# Shaping a nanobody against a PIN family toxin

The target was a putative PIN family toxin from a toxin-antitoxin system of the Terrabacteria group. Its site was a largely helical surface of aromatic and aliphatic side chains mixed with a few charged ones.

Target sequence: MRVVVDTNVWISGLIVRESPPGLIVSAVRQRRIEVVGSWQLATELAAVLPRPKLRCYEISAEDIRELLVLVGCDLPDVDVDVELHDPRDAPVVAAAIAGRAEAIVTGDRDLLEDEELRAWLTARGMEVISPAELLKQLSV

Starting nanobody: QVQLVESGGGLVQPGRSLRLSCAASGYTGDILLMAWYRQAPGKQRELVASILITGNTKYADSVKGRFTISRDNGKNTVYLQMNSLKPEDTAVYYCNVDDGDYWGQGTQVTVSS

Structure prediction before any mutation:
Amino acid sequence: MRVVVDTNVWISGLIVRESPPGLIVSAVRQRRIEVVGSWQLATELAAVLPRPKLRCYEISAEDIRELLVLVGCDLPDVDVDVELHDPRDAPVVAAAIAGRAEAIVTGDRDLLEDEELRAWLTARGMEVISPAELLKQLSV
Amino acid sequence: QVQLVESGGGLVQPGRSLRLSCAASGYTGDILLMAWYRQAPGKQRELVASILITGNTKYADSVKGRFTISRDNGKNTVYLQMNSLKPEDTAVYYCNVDDGDYWGQGTQVTVSS
């Protein structure tokens, strides 16, 4: 299954290993999930990970490098031709389109509950799912 | 606080080369992303090239094949090798780290006959 993983899911997964995001990180490491990245997502991670509020979690340099290898792709820009509740979600949607993802994995209720966006994505063969929902699909 | 010092600009003829450098200081921890931007008079600042700590790179279409970004992780320094310069490359060049709000004074590159 090819997925785009939202930045906060990555960060949460590196901090809390036994959470649904943490189990997604494990599944990626086991190659049970194929990750679609983009340069915009890698840039967002580079901006967020050094922030002082995250320093107390002491995320290892090796985990950060591994993540940036997975997501640091230079894919063609694509138009996100749908109105978004939060314009800051445009990079994750663009990455899903450009990388031909099957799903966007997010804990963000604005994405999970945006019926117009979900209908637009469904028409393009993509779904928006939570980390817990993805884990449930992997157990099948 | 983070300080960025760009250097290596100058006036050159079309077709010539320049090498830019930027030293970053005052940061805590590893710099994950280093980048070069440029701004011509009356235009918006645009990304020229960027490089992740992993070595992965991205280039603007207008500079692909002509410019090469590189970094020295031991010195927290980023470089831009600019070959086959064109008049449209004329701009002030700025470096940036971790997509932050810190900007130096930049270095002027002028490509003119």

All structures and binding outcomes described here were computed predictions, not measurements. Residues were numbered sequentially along each chain, without an antibody numbering scheme. Each round mutated the best design so far, called the incumbent, and was compared with it.

## CDR2 against the helical face

Round 1 tested T54→W, and the takeaway was that predicted binding deteriorated sharply. The threonine had rested against target R65, L68 and V69, whereas the variant could not be placed reliably. An indole ring was probably too bulky so close to a helix.

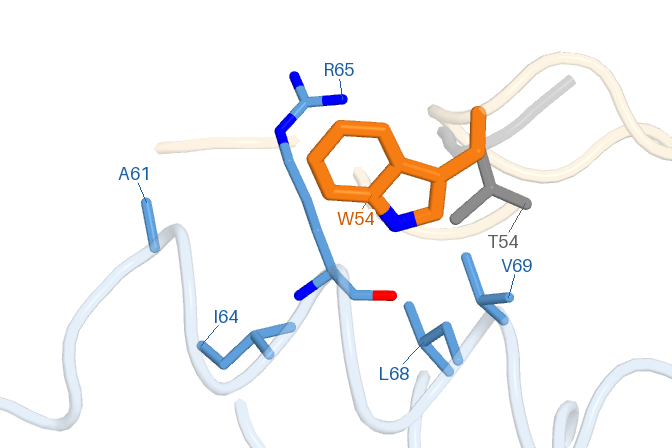
T54→W overlaid on the earlier pose, with the old side chain gray, the new one orange, and target residues including R65, L68 and V69 blue. Dashes in these pictures mark polar contacts in a single prediction; some don't hold up in repeat predictions, and the text doesn't count them.

Round 2 assessed L52→S, and the computed verdict was strongly detrimental. Leucine had packed against target W39 and A42; with serine, no dependable binding mode emerged. A small polar group presumably could not cover this nonpolar patch.

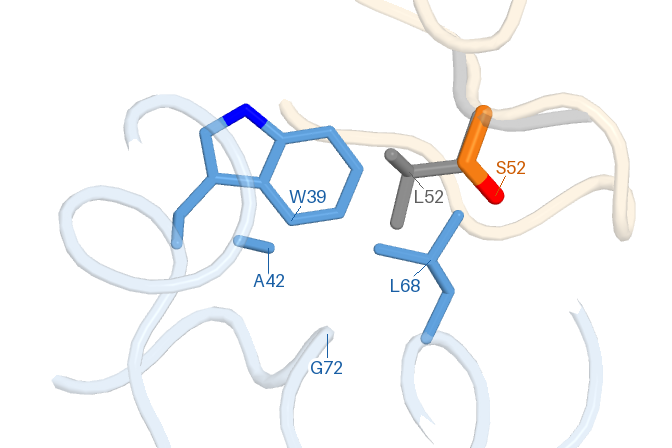
L52→S overlaid on the earlier pose, near target W39, A42, L68 and G72.

## CDR1 and the surroundings of target W39

Judged against the incumbent, L33→M in round 3 improved predicted binding and was carried forward. Leucine had contacted target W39, T43 and A46, while methionine kept only the first two. Its flexible, unbranched chain may have fitted more comfortably, but the contacts alone did not explain the gain.

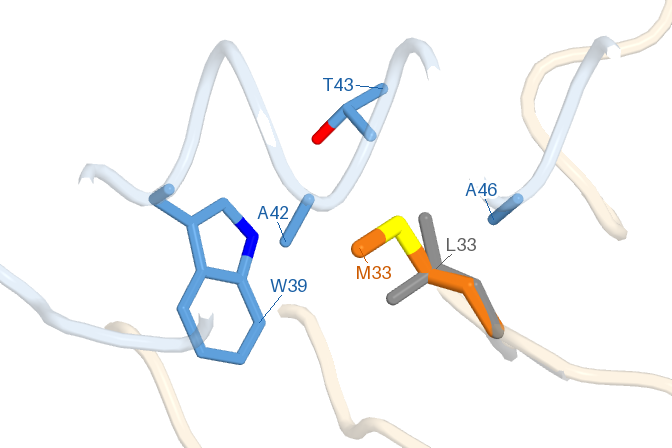
L33→M beside target W39, A42, T43 and A46.

In round 4, modeling suggested that G29→E cost the binder affinity. Glycine had made no lasting contact, and glutamate only grazed target R55. The opposite charges formed no salt bridge, and the cause of the loss was unclear.

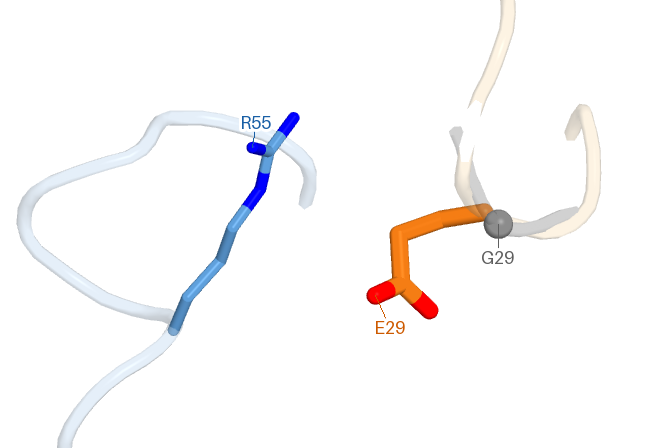
G29→E near target R55.

Round 5 introduced L52→V, and the predicted outcome was a steep decline. Valine held on to target W39 but lost A42. Nonpolar character was apparently not enough, perhaps because valine is shorter and branches closer to the backbone.

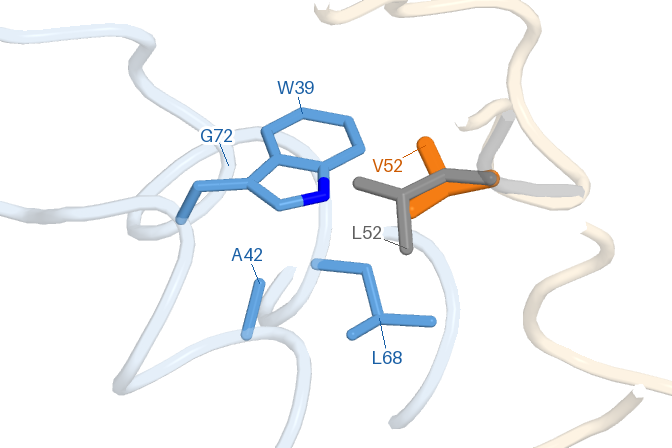
L52→V with target W39, A42, L68 and G72.

For L52→N in round 6, the upshot was much weaker predicted binding. Leucine's packing on target W39 and A42 gave way to an uncertain pose. Asparagine resembles leucine in outline, so its polar amide was the likely mismatch.

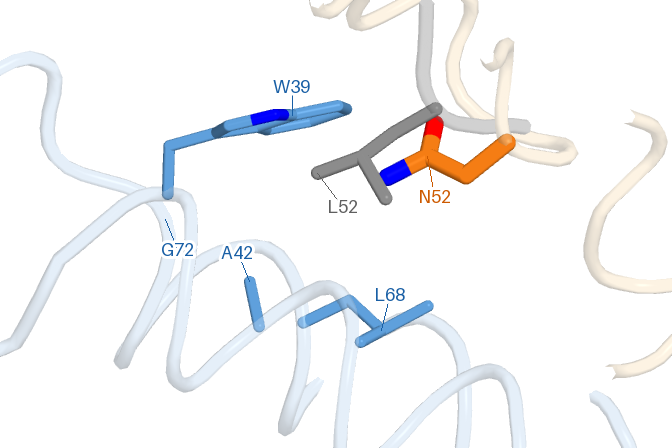
L52→N with target W39, A42, L68 and G72.

## CDR3 and CDR1 near target A46 and P50

Round 7 evaluated D98→N, and the computed verdict was beneficial. Aspartate had only brushed target A46, A47 and P50, whereas asparagine settled against A46. Binder M33 also gained contact with target A42. A neutral amide plausibly paid less than a carboxylate to shed water beside these nonpolar residues. The mutation joined L33→M in the incumbent.

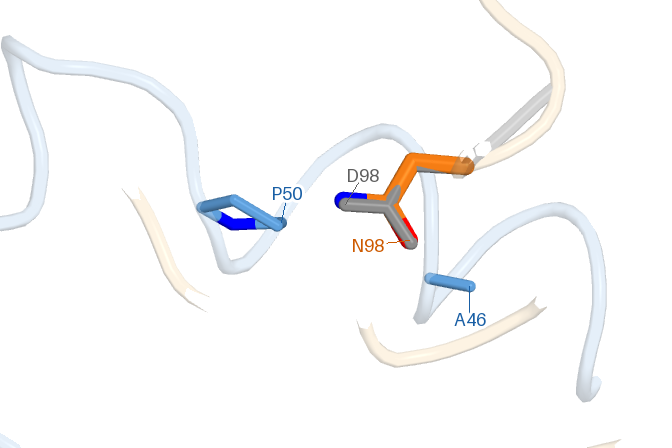
D98→N beside target A46 and P50.

Compared with this incumbent, G29→E in round 8 left predicted binding about the same. Glycine now lay just within reach of target R55, while glutamate leaned on target P50. Binder M33 traded target A42 for A46. The mutation was not kept, but the contrast with round 4 suggested that its effect depended on the surrounding sequence.

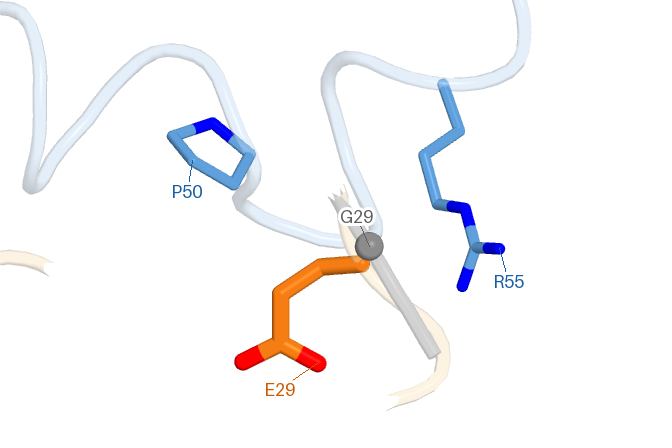
G29→E with target P50 and R55.

## The central patch, from target W39 to L68

In round 9, modeling indicated that S50→Y/L52→W/K58→R cost much of the affinity. All three original residues had touched target W39, with binder S50 hydrogen bonding to it and binder K58 also forming a salt bridge to target D74. The variant found no convincing pose. Three larger side chains may have crowded the site, though none could be blamed individually.

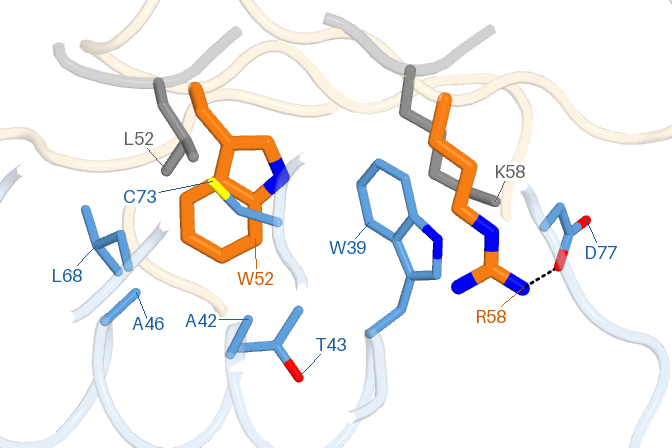
L52→W and K58→R among target residues including W39, A42, L68 and D77.

Round 10 brought in M33→Y/S50→I/T57→E, and the result was a large fall in predicted binding. Methionine had covered target W39, A42 and T43, serine had hydrogen bonded to W39, and threonine had skimmed the same ring. The variant's placement was unreliable. Isoleucine lacks serine's hydroxyl and tyrosine adds rigid bulk, either of which might have disturbed the fit.

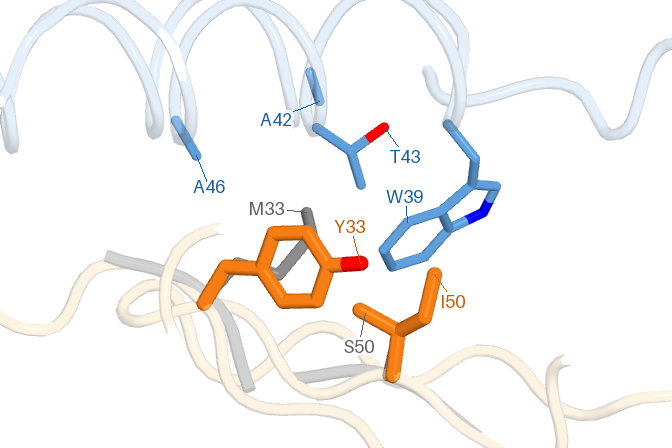
M33→Y and S50→I with target W39, A42, T43 and A46.

The takeaway for L52→A in round 11 was that predicted binding deteriorated. Leucine in this incumbent spanned target W39, A42 and L68, while alanine reached only W39. Binder M33 picked up target A46 and binder T54 picked up target L68, perhaps in partial compensation. The penalty was milder than valine's, although against a different incumbent, so side-chain length was probably not the whole explanation.

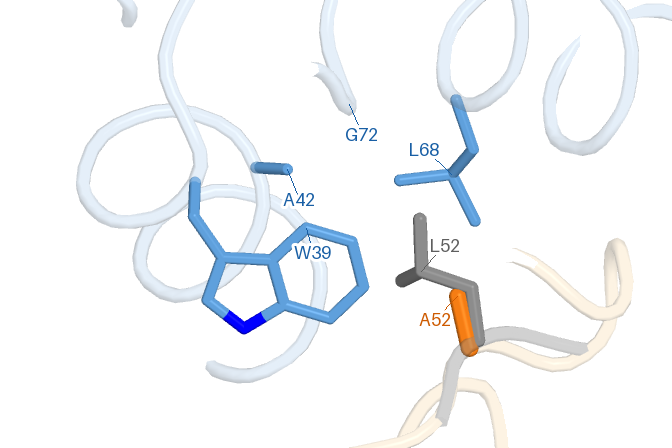
L52→A with target W39, A42, L68 and G72.

Round 12 assessed D30→Y/L32→H/L52→V, and the modeled verdict was severely detrimental. Binder D30 had been marginal, just reaching target P50, but binder L32 had nestled among target A46, L49, P50, I64 and L68. No trustworthy pose remained. Polar histidine probably suited that pocket poorly, yet valine at position 52 had already been damaging alone.

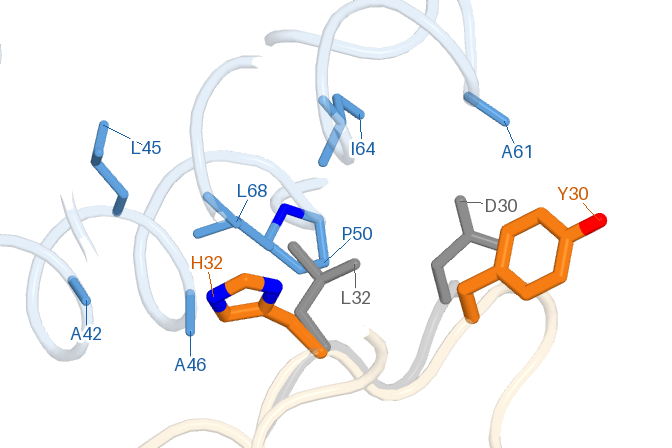
L32→H and D30→Y overlaid on the earlier pose, near target residues including A46, P50, I64 and L68.

Set against the incumbent, T28→H/L52→W/I53→V in round 13 greatly diminished predicted binding. Tryptophan kept leucine's partners and added target T43, A46 and C73. Histidine made only glancing contacts, and valine gave up isoleucine's packing on target R65. Although binder L47 and N56 gained contacts, binder L32 lost target P50, binder M33 lost target A42, and binder S50 lost its hydrogen bond to target W39. The added contacts seemed to come at the expense of better-fitting ones.

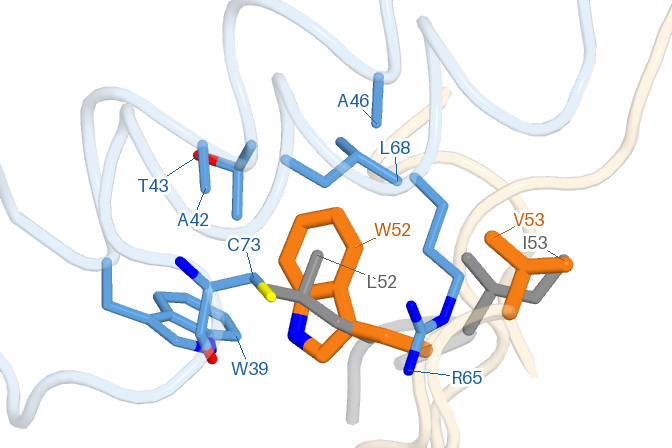
L52→W and I53→V among target residues including W39, A42, R65 and L68.

In round 14, modeling suggested that S50→Y alone caused a large loss of affinity. Tyrosine lay against target W39 and T43 but did not reproduce serine's hydrogen bond. Binder M33 and L52 both lost target W39, and the methionine also lost target A42. New contacts from binder L47 to target W39 and from the binder's T28 backbone to target R55 did not compensate. The ring appeared to displace its neighbors, which could also have contributed to round 9.

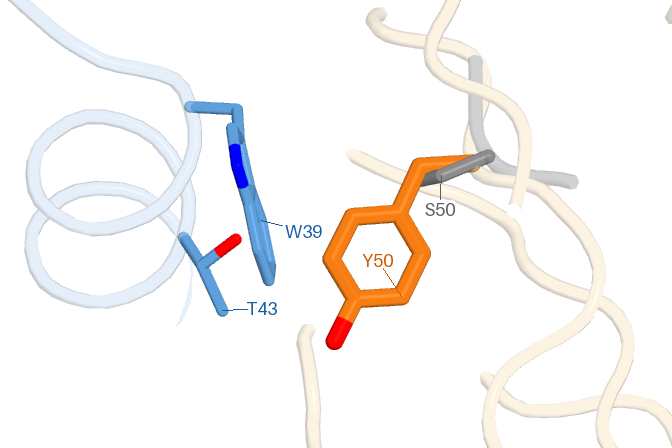
S50→Y beside target W39 and T43.

## The charged rim at target D74, R65 and R55

Round 15 introduced Y27→R/K58→D/Y59→W, and the predicted outcome was a steep decline. Binder Y27 and Y59 had only brushed target P50 and D74, respectively, while the lysine had lain against target W39 and paired with D74. The variant had no well-defined pose. Replacing a salt bridge with two like charges was a plausible cause, but was not tested alone.

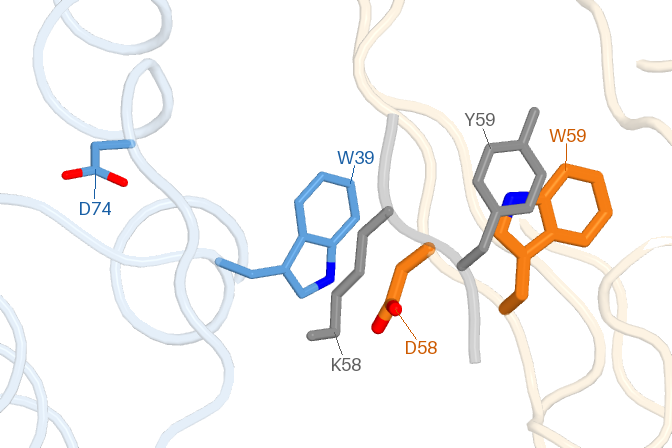
K58→D and Y59→W with target W39 and D74.

For Y27→R/I53→S/N56→D in round 16, the upshot was that predicted binding held roughly steady, and the incumbent stayed. Arginine made no persistent contact, and serine merely grazed target R65 and L68 where isoleucine had packed on R65. Aspartate kept target W39 but lost asparagine's hydrogen bond to the target G72 backbone. Binder T54 gained target L68, while binder M33 lost target A42. These three positions seemed tolerant, making Y27→R a less likely culprit in round 15.

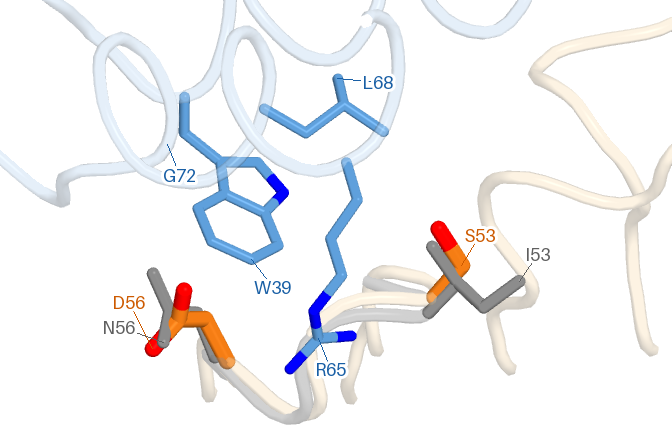
N56→D and I53→S with target W39, R65, L68 and G72.

Round 17 evaluated T28→D/T54→V/G100→Y, and the computed verdict was beneficial, so all three were kept. Binder T28 had scarcely reached target R55, whereas aspartate formed a salt bridge with it. Binder T54 had packed only on target V69 in this incumbent, while valine also engaged target R65 and L68. Exchanging a hydroxyl for a methyl probably suited that surface without adding tryptophan's bulk. Position 100 made no sustained contact before or after. The gain could not be assigned to any single mutation.

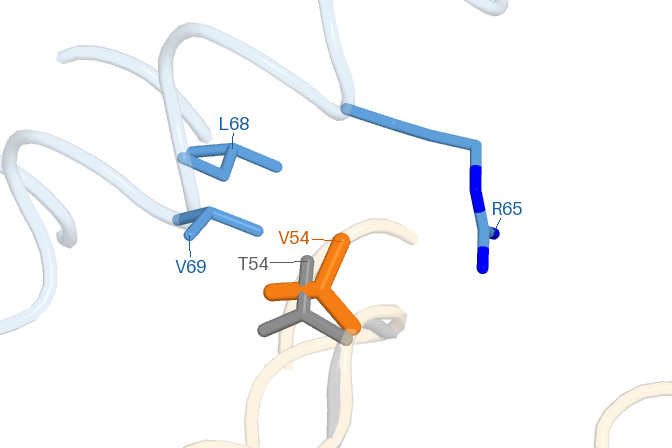
T54→V against target R65, L68 and V69.

## The interface as a whole

The best design carried T28→D/L33→M/T54→V/D98→N/G100→Y and was predicted to bind far better than the starting nanobody.

Final sequence: QVQLVESGGGLVQPGRSLRLSCAASGYDGDILMMAWYRQAPGKQRELVASILIVGNTKYADSVKGRFTISRDNGKNTVYLQMNSLKPEDTAVYYCNVNDYDYWGQGTQVTVSS

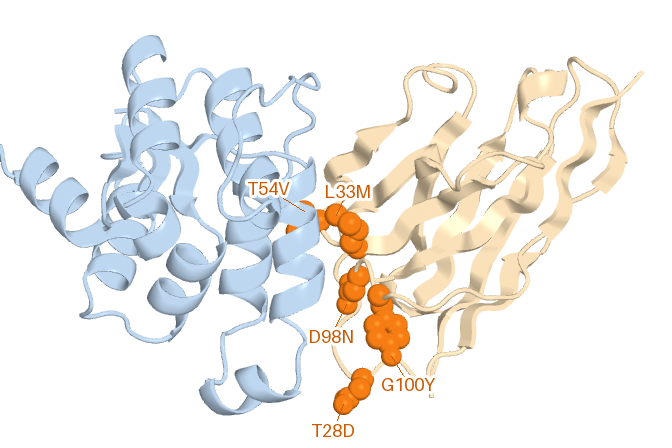
The final complex, with the target pale blue, the binder pale orange, and side chains that differ from the start as orange spheres.

The predictions favored a close fit around target W39. On the binder, this meant flexible methionine at 33, a small hydrogen-bonding serine at 50, and leucine at 52, where every replacement tested alone lowered predicted binding. Binder L32 filled the neighboring nonpolar pocket, and neutral asparagine at 98 was preferred to aspartate beside target A46.

At the rim, the favored design paired binder K58 with target D74 and binder D28 with target R55, and set a compact valine at 54 against the helix. Those preferences rested on combined mutations and were less certain. The predictions argued against large aromatics at 50 and 54, against shorter or polar side chains at 52 and, more tentatively, against tryptophan at 52 or a negative charge at 58.